# Side-chain replacements in an antibody against transmembrane protein 254

A loop lysine of transmembrane protein 254, from Patiria miniata, lay between two aspartates of the starting antibody Fv, forming salt bridges with both. No design was made or assayed, so all structures and binding outcomes here are computational predictions.

Target sequence: MAEGSAYASYFTLPSLPWMLNILGWFYFLVGGTAFIPHLIPYEYLGPGGTCMRLINIYFPYFAISVFVPGTFAHFLEAMYSWRLCSTKGIEGSAKVKWFLSTTIFGGASLYELVTFKSHRSAHAD

Starting Fv: VH: QVQLVQSGAEMKKPGASVKVSCKASGYTFTDLAIHWVRQAPGQGLEWMGWINPDIGKTNYAQKFQDWVTMTRDTSINTAYMELRLRSDDTAVYYCARLNVGRGNEKTLDWGQGTLVTVSS VL: DIQMTQSPSFLSASVGDRVTITCRASQGIDDDLAWYQQKPGKAPKLLIYAADRLERGVPSRFGGSGSGTEFTLTISSLQPEDFATYYCQQDYTDLLTFGPGTKVEIK

Numbering is sequential along each chain. Antibody residues are marked VH or VL, and unmarked residues belong to the target. Each round was built on and compared with the baseline, the best design so far.

## Round 1. VH 98

VH L98->Y replaced a CDR-H3 leucine that rested against Y7. The modelled interaction became stronger, and the tyrosine was kept. It packed on A6, while VH K106 moved from Y7 to F116 and the K117 backbone. The larger ring may have seated the loop better.

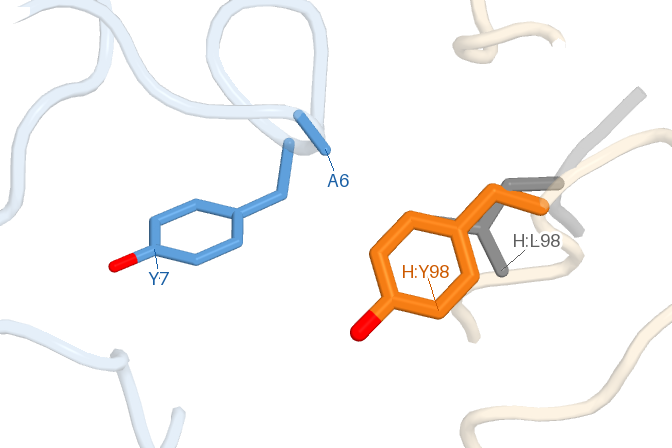
VH L98->Y near A6 and Y7, with the old side chain gray, the new one orange and target residues blue. These views use one predicted model apiece and draw its polar contacts as dashes; only those that persist from model to model count as bonds in the text.

## Round 2. VH 55 and 102, VL 94

VH I55->R, VH R102->I and VL D94->T came together. The isoleucine had grazed A8 and E91, the arginine had bonded to T12, L13 and E112, and the aspartate to the A6 backbone. The modelled interaction was far weaker, and the baseline stood. No reliable pose emerged. Losing the arginine's polar network is a plausible but unisolated cause.

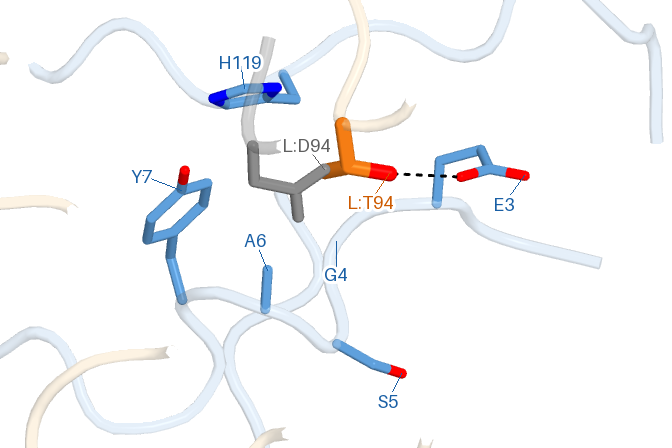
VL D94->T near target residues E3 to Y7 and H119.

## Round 3. VH 32 and 54

VH L32->N changed a residue without steady target contact, and VH D54->E lengthened a CDR-H2 acid hydrogen-bonded to S9. The pair strengthened the modelled interaction and was retained. The glutamate bonded to S9 and to both side chain and backbone of S93, suggesting that extra reach helped. The asparagine made no lasting contact.

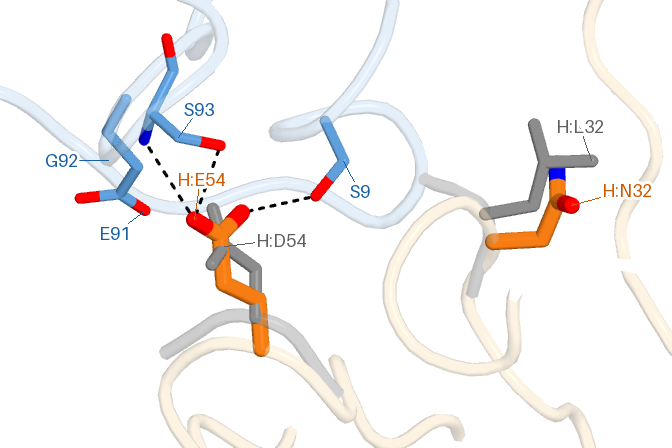
VH D54->E and VH L32->N with S9, E91, G92 and S93.

## Round 4. VH 31 and 55

VH D31->N neutralized an acid that brushed S9, and VH I55->S shrank a side chain lying against E91. A stronger modelled interaction made this the baseline. Both new residues touched the target only lightly, but VH K57 now packed on E91, perhaps given room by the serine.

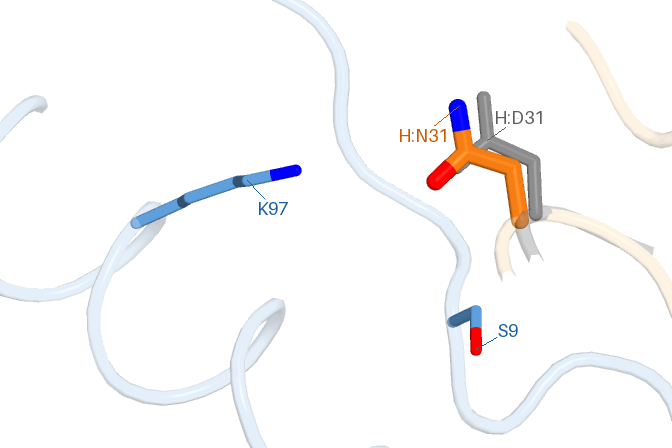
VH D31->N near S9 and K97.

## Round 5. VH 33 and 50

VH A33->E replaced an alanine touching A6, and VH W50->S removed a ring covering G4, S5 and A6. The modelled interaction weakened sharply, and both were discarded. The glutamate bonded to the A6 backbone, but the serine made no steady contact, and the VH T30 and VH E54 bonds to S9 vanished. Lost aromatic packing or a crowded new charge could be responsible.

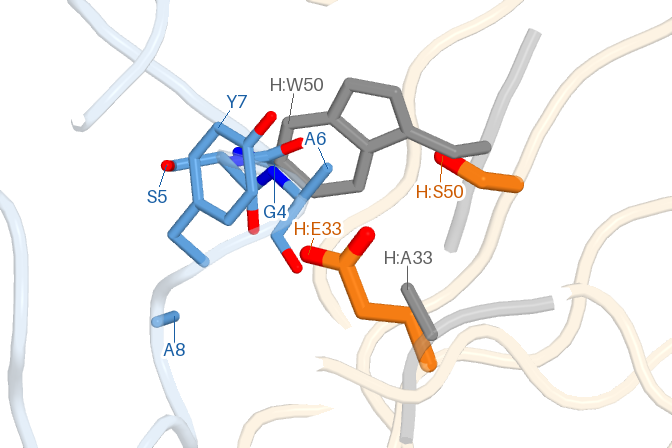
VH A33->E and VH W50->S beside target residues G4 to A8.

## Round 6. VH 98

VH Y98->L restored leucine in place of the tyrosine packed on A6. This weakened the modelled interaction, so tyrosine stayed. The leucine returned to Y7, and VH K106 left F116 for Y7. The reversal supported the idea that the ring organized neighbouring contacts.

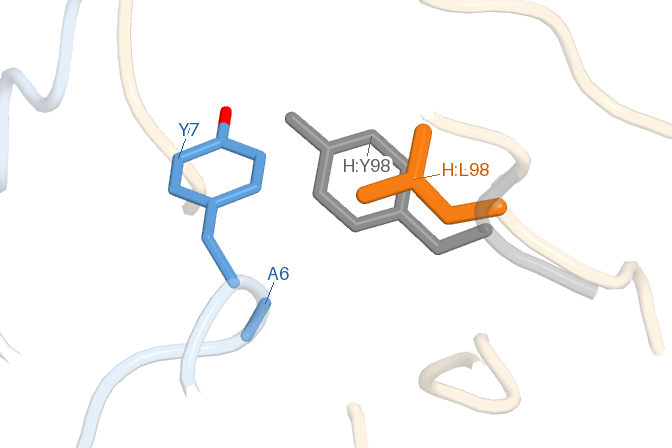
VH Y98->L near A6 and Y7.

## Round 7. VH 106, VL 92

VH K106->M replaced the lysine touching F116 and the K117 backbone, while VL Y92->R replaced a tyrosine packed and hydrogen-bonded against H119. The modelled interaction was weaker, and neither was kept. Arginine preserved the H119 contacts. Methionine, lacking an amino group, kept only the F116 packing, and a salt bridge from VL D31 to K117 also disappeared. These polar losses may explain the decline.

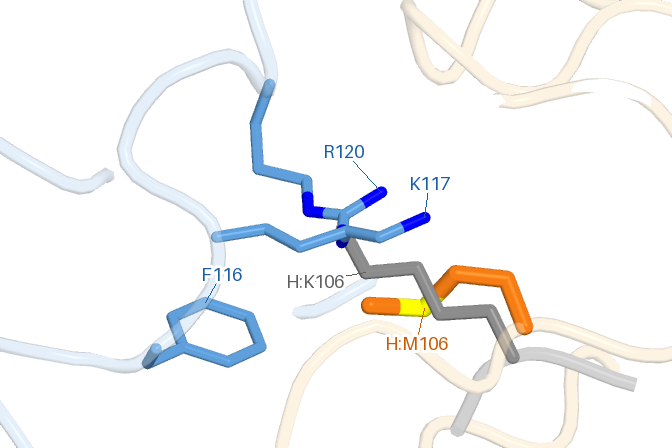
VH K106->M near F116, K117 and R120.

## Round 8. VL 31, 94 and 95

The replacements were VL D31->E, VL D94->N and VL L95->V. The old residues had, respectively, paired with K117, bonded to the A6 backbone and skimmed S121. Together they gave a stronger modelled interaction and were carried forward.

The glutamate and valine made no steady contact, but the asparagine bonded to H119 and the backbones of G4 and A6. VH Y98 also engaged H119. An amide both donates and accepts hydrogen bonds, which may suit this junction, although its contribution was not isolated.

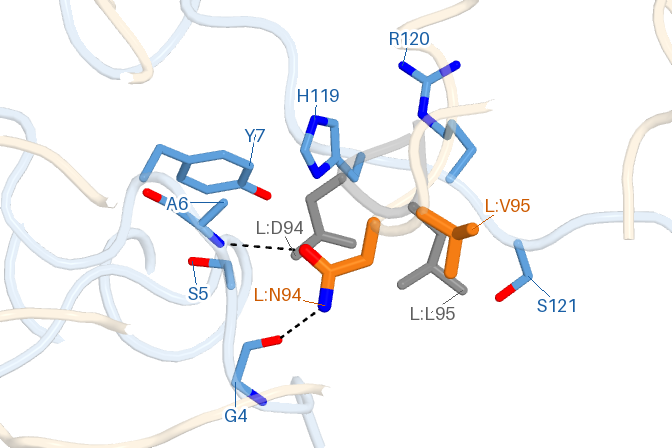
VL D94->N and VL L95->V with target residues G4 to Y7 and H119 to S121.

## Round 9. VH 54, VL 31 and 55

VH E54->D shortened the acid bonded to S9 and S93, while VL E31->D and VL E55->Q changed residues without steady contacts. The modelled interaction weakened, leaving the baseline unchanged. VL D31 regained its K117 salt bridge and VL Q55 stayed clear of the target, but VH D54 only brushed the serines. As in round 3, reach seemed to matter.

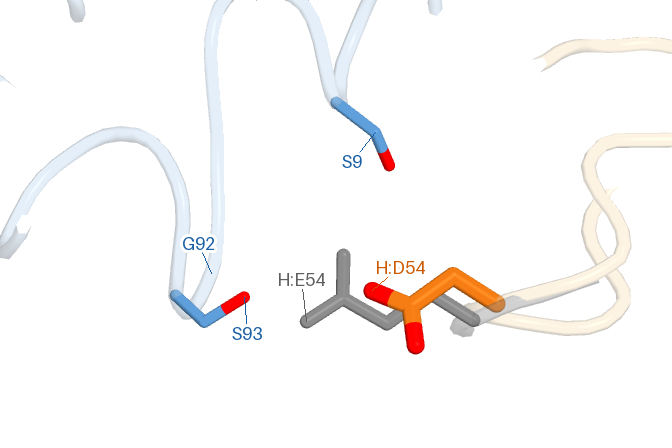
VH E54->D near S9, G92 and S93.

## Round 10. VH 98, VL 93

VH Y98->R removed the ring contacting A6, Y7 and H119. VL T93->I replaced a threonine that touched A122 and bonded through its backbone to H119. A much weaker modelled interaction ruled out the pair. The pose shifted, with the arginine packing only on Y7 and the isoleucine on H119, R120 and S121. Both had lost their H119 hydrogen bonds, so either could have contributed.

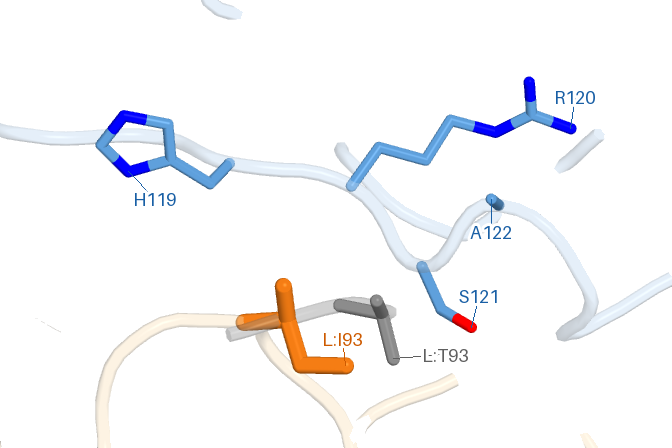
VL T93->I beside target residues H119 to A122.

## Round 11. VH 50, VL 92

VH W50->L replaced the tryptophan over G4 to A6, and VL Y92->D replaced a tyrosine now packed and backbone-bonded to R120. The modelled interaction became far weaker, and the baseline held. Leucine touched G4 and A6 but missed S5, aspartate only grazed H119 and R120, and VH Y98 lost H119. Smaller side chains probably could not replace the two broad aromatic surfaces.

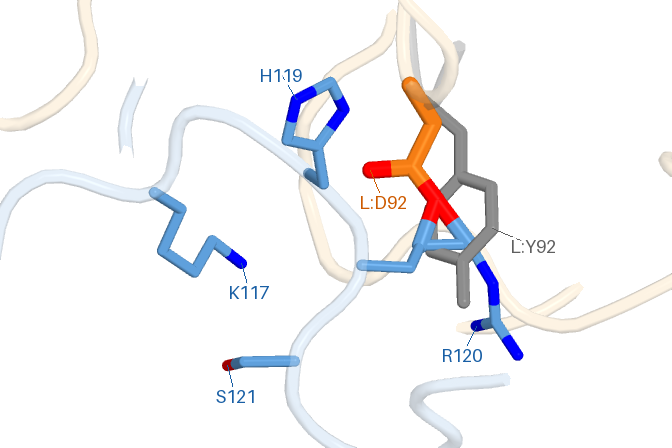
VL Y92->D near K117, H119, R120 and S121.

## Round 12. VH 102, VL 93

VH R102->F removed the arginine bonded to T12, the L13 backbone and E112. It came with VL T93->I, at the threonine contacting H119 and A122. The modelled interaction weakened greatly, and both were dropped. In a shifted pose, phenylalanine found no steady partner and isoleucine barely reached H119 and S121. A nonpolar ring cannot supply arginine's bonds, but the isoleucine, shared with round 10, was equally suspect.

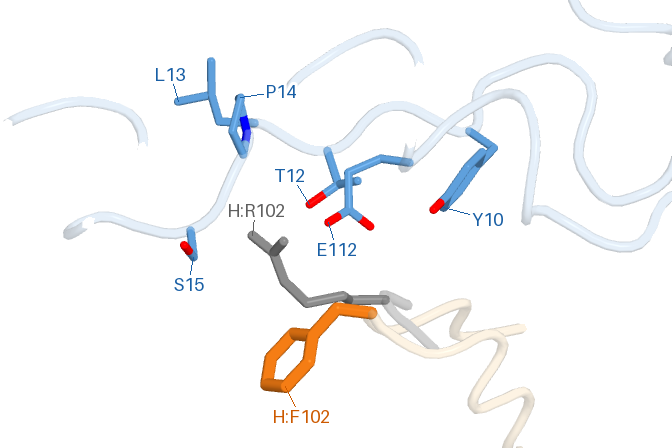
VH R102->F with Y10, T12 to S15 and E112 of the target.

## Round 13. VH 52, VL 32

VH N52->Q extended an amide lightly touching A8 and S9, and VL D32->N neutralized an acid paired with K117. The modelled interaction came out weaker, so neither was adopted. Glutamine packed on A8 and bonded to S9 and the S5 and A6 backbones. However, asparagine lost K117, VH E54 lost its S9 bond and VH Y98 lost H119. These losses apparently outweighed the gains.

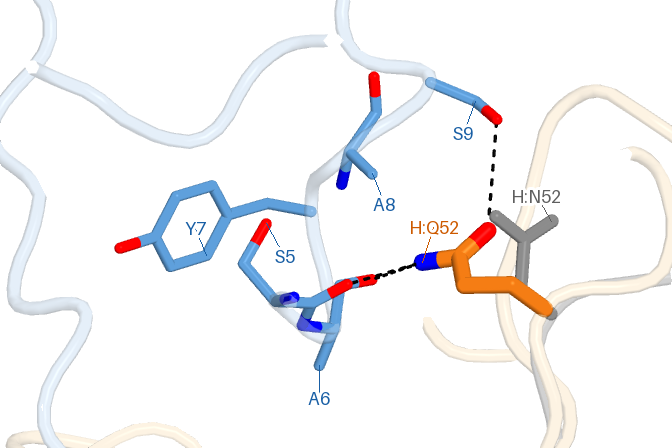
VH N52->Q beside target residues S5 to S9.

## Round 14. VH 101

VH G101->T added a side chain to a CDR-H3 glycine that grazed Y10. This weakened the modelled interaction, and glycine was retained. Threonine still only grazed Y10, while VH Y98 lost H119 and VL Q27 no longer packed on A122. The local contacts did not explain this, though a branched residue may have restricted the loop.

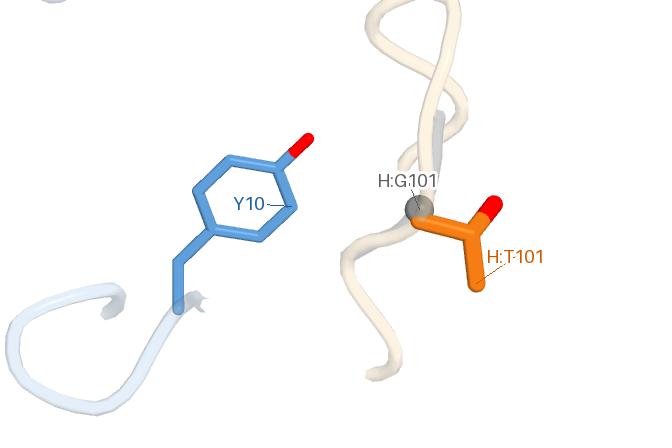
VH G101->T near Y10.

## What the predictions favor

The round 8 design was the best overall, with a confidently modelled interface and far stronger predicted binding than the start. It carried VH D31->N, L32->N, D54->E, I55->S and L98->Y, with VL D31->E, D94->N and L95->V.

Final Fv: VH: QVQLVQSGAEMKKPGASVKVSCKASGYTFTNNAIHWVRQAPGQGLEWMGWINPESGKTNYAQKFQDWVTMTRDTSINTAYMELRLRSDDTAVYYCARYNVGRGNEKTLDWGQGTLVTVSS VL: DIQMTQSPSFLSASVGDRVTITCRASQGIDEDLAWYQQKPGKAPKLLIYAADRLERGVPSRFGGSGSGTEFTLTISSLQPEDFATYYCQQDYTNVLTFGPGTKVEIK

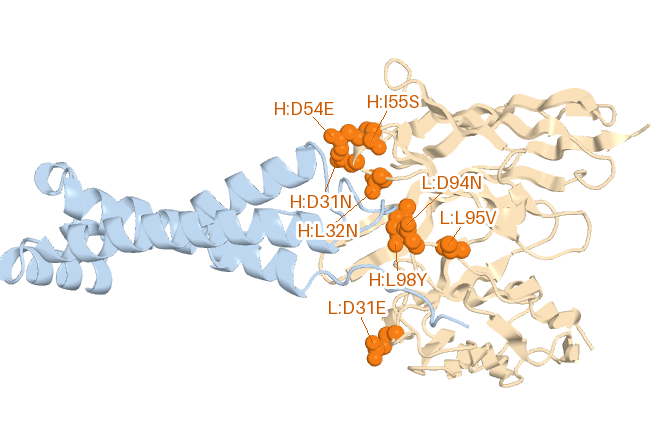
The final complex, with the target pale blue, the binder pale orange and changed side chains as orange spheres.

The clearest preferences, from single replacements, were tyrosine at VH 98, which contacted A6, Y7 and H119, and glycine over threonine at VH 101. Combined replacements also favored aromatic packing by VH W50 on G4 to A6 and by VL Y92 on R120.

Among polar contacts, the predictions favored a long acid at VH 54 for S9 and S93, arginine at VH 102 for E112, and an amide at VL 94 linking G4 and A6 to H119. K117 was held by aspartates at VL 30 and 32, with VH K106 bonded to its backbone. The predictions argued against shrinking the aromatics, neutralizing VL D32, or placing nonpolar residues at VH 102, VH 106 or VL 93, although none of these last changes was tried alone.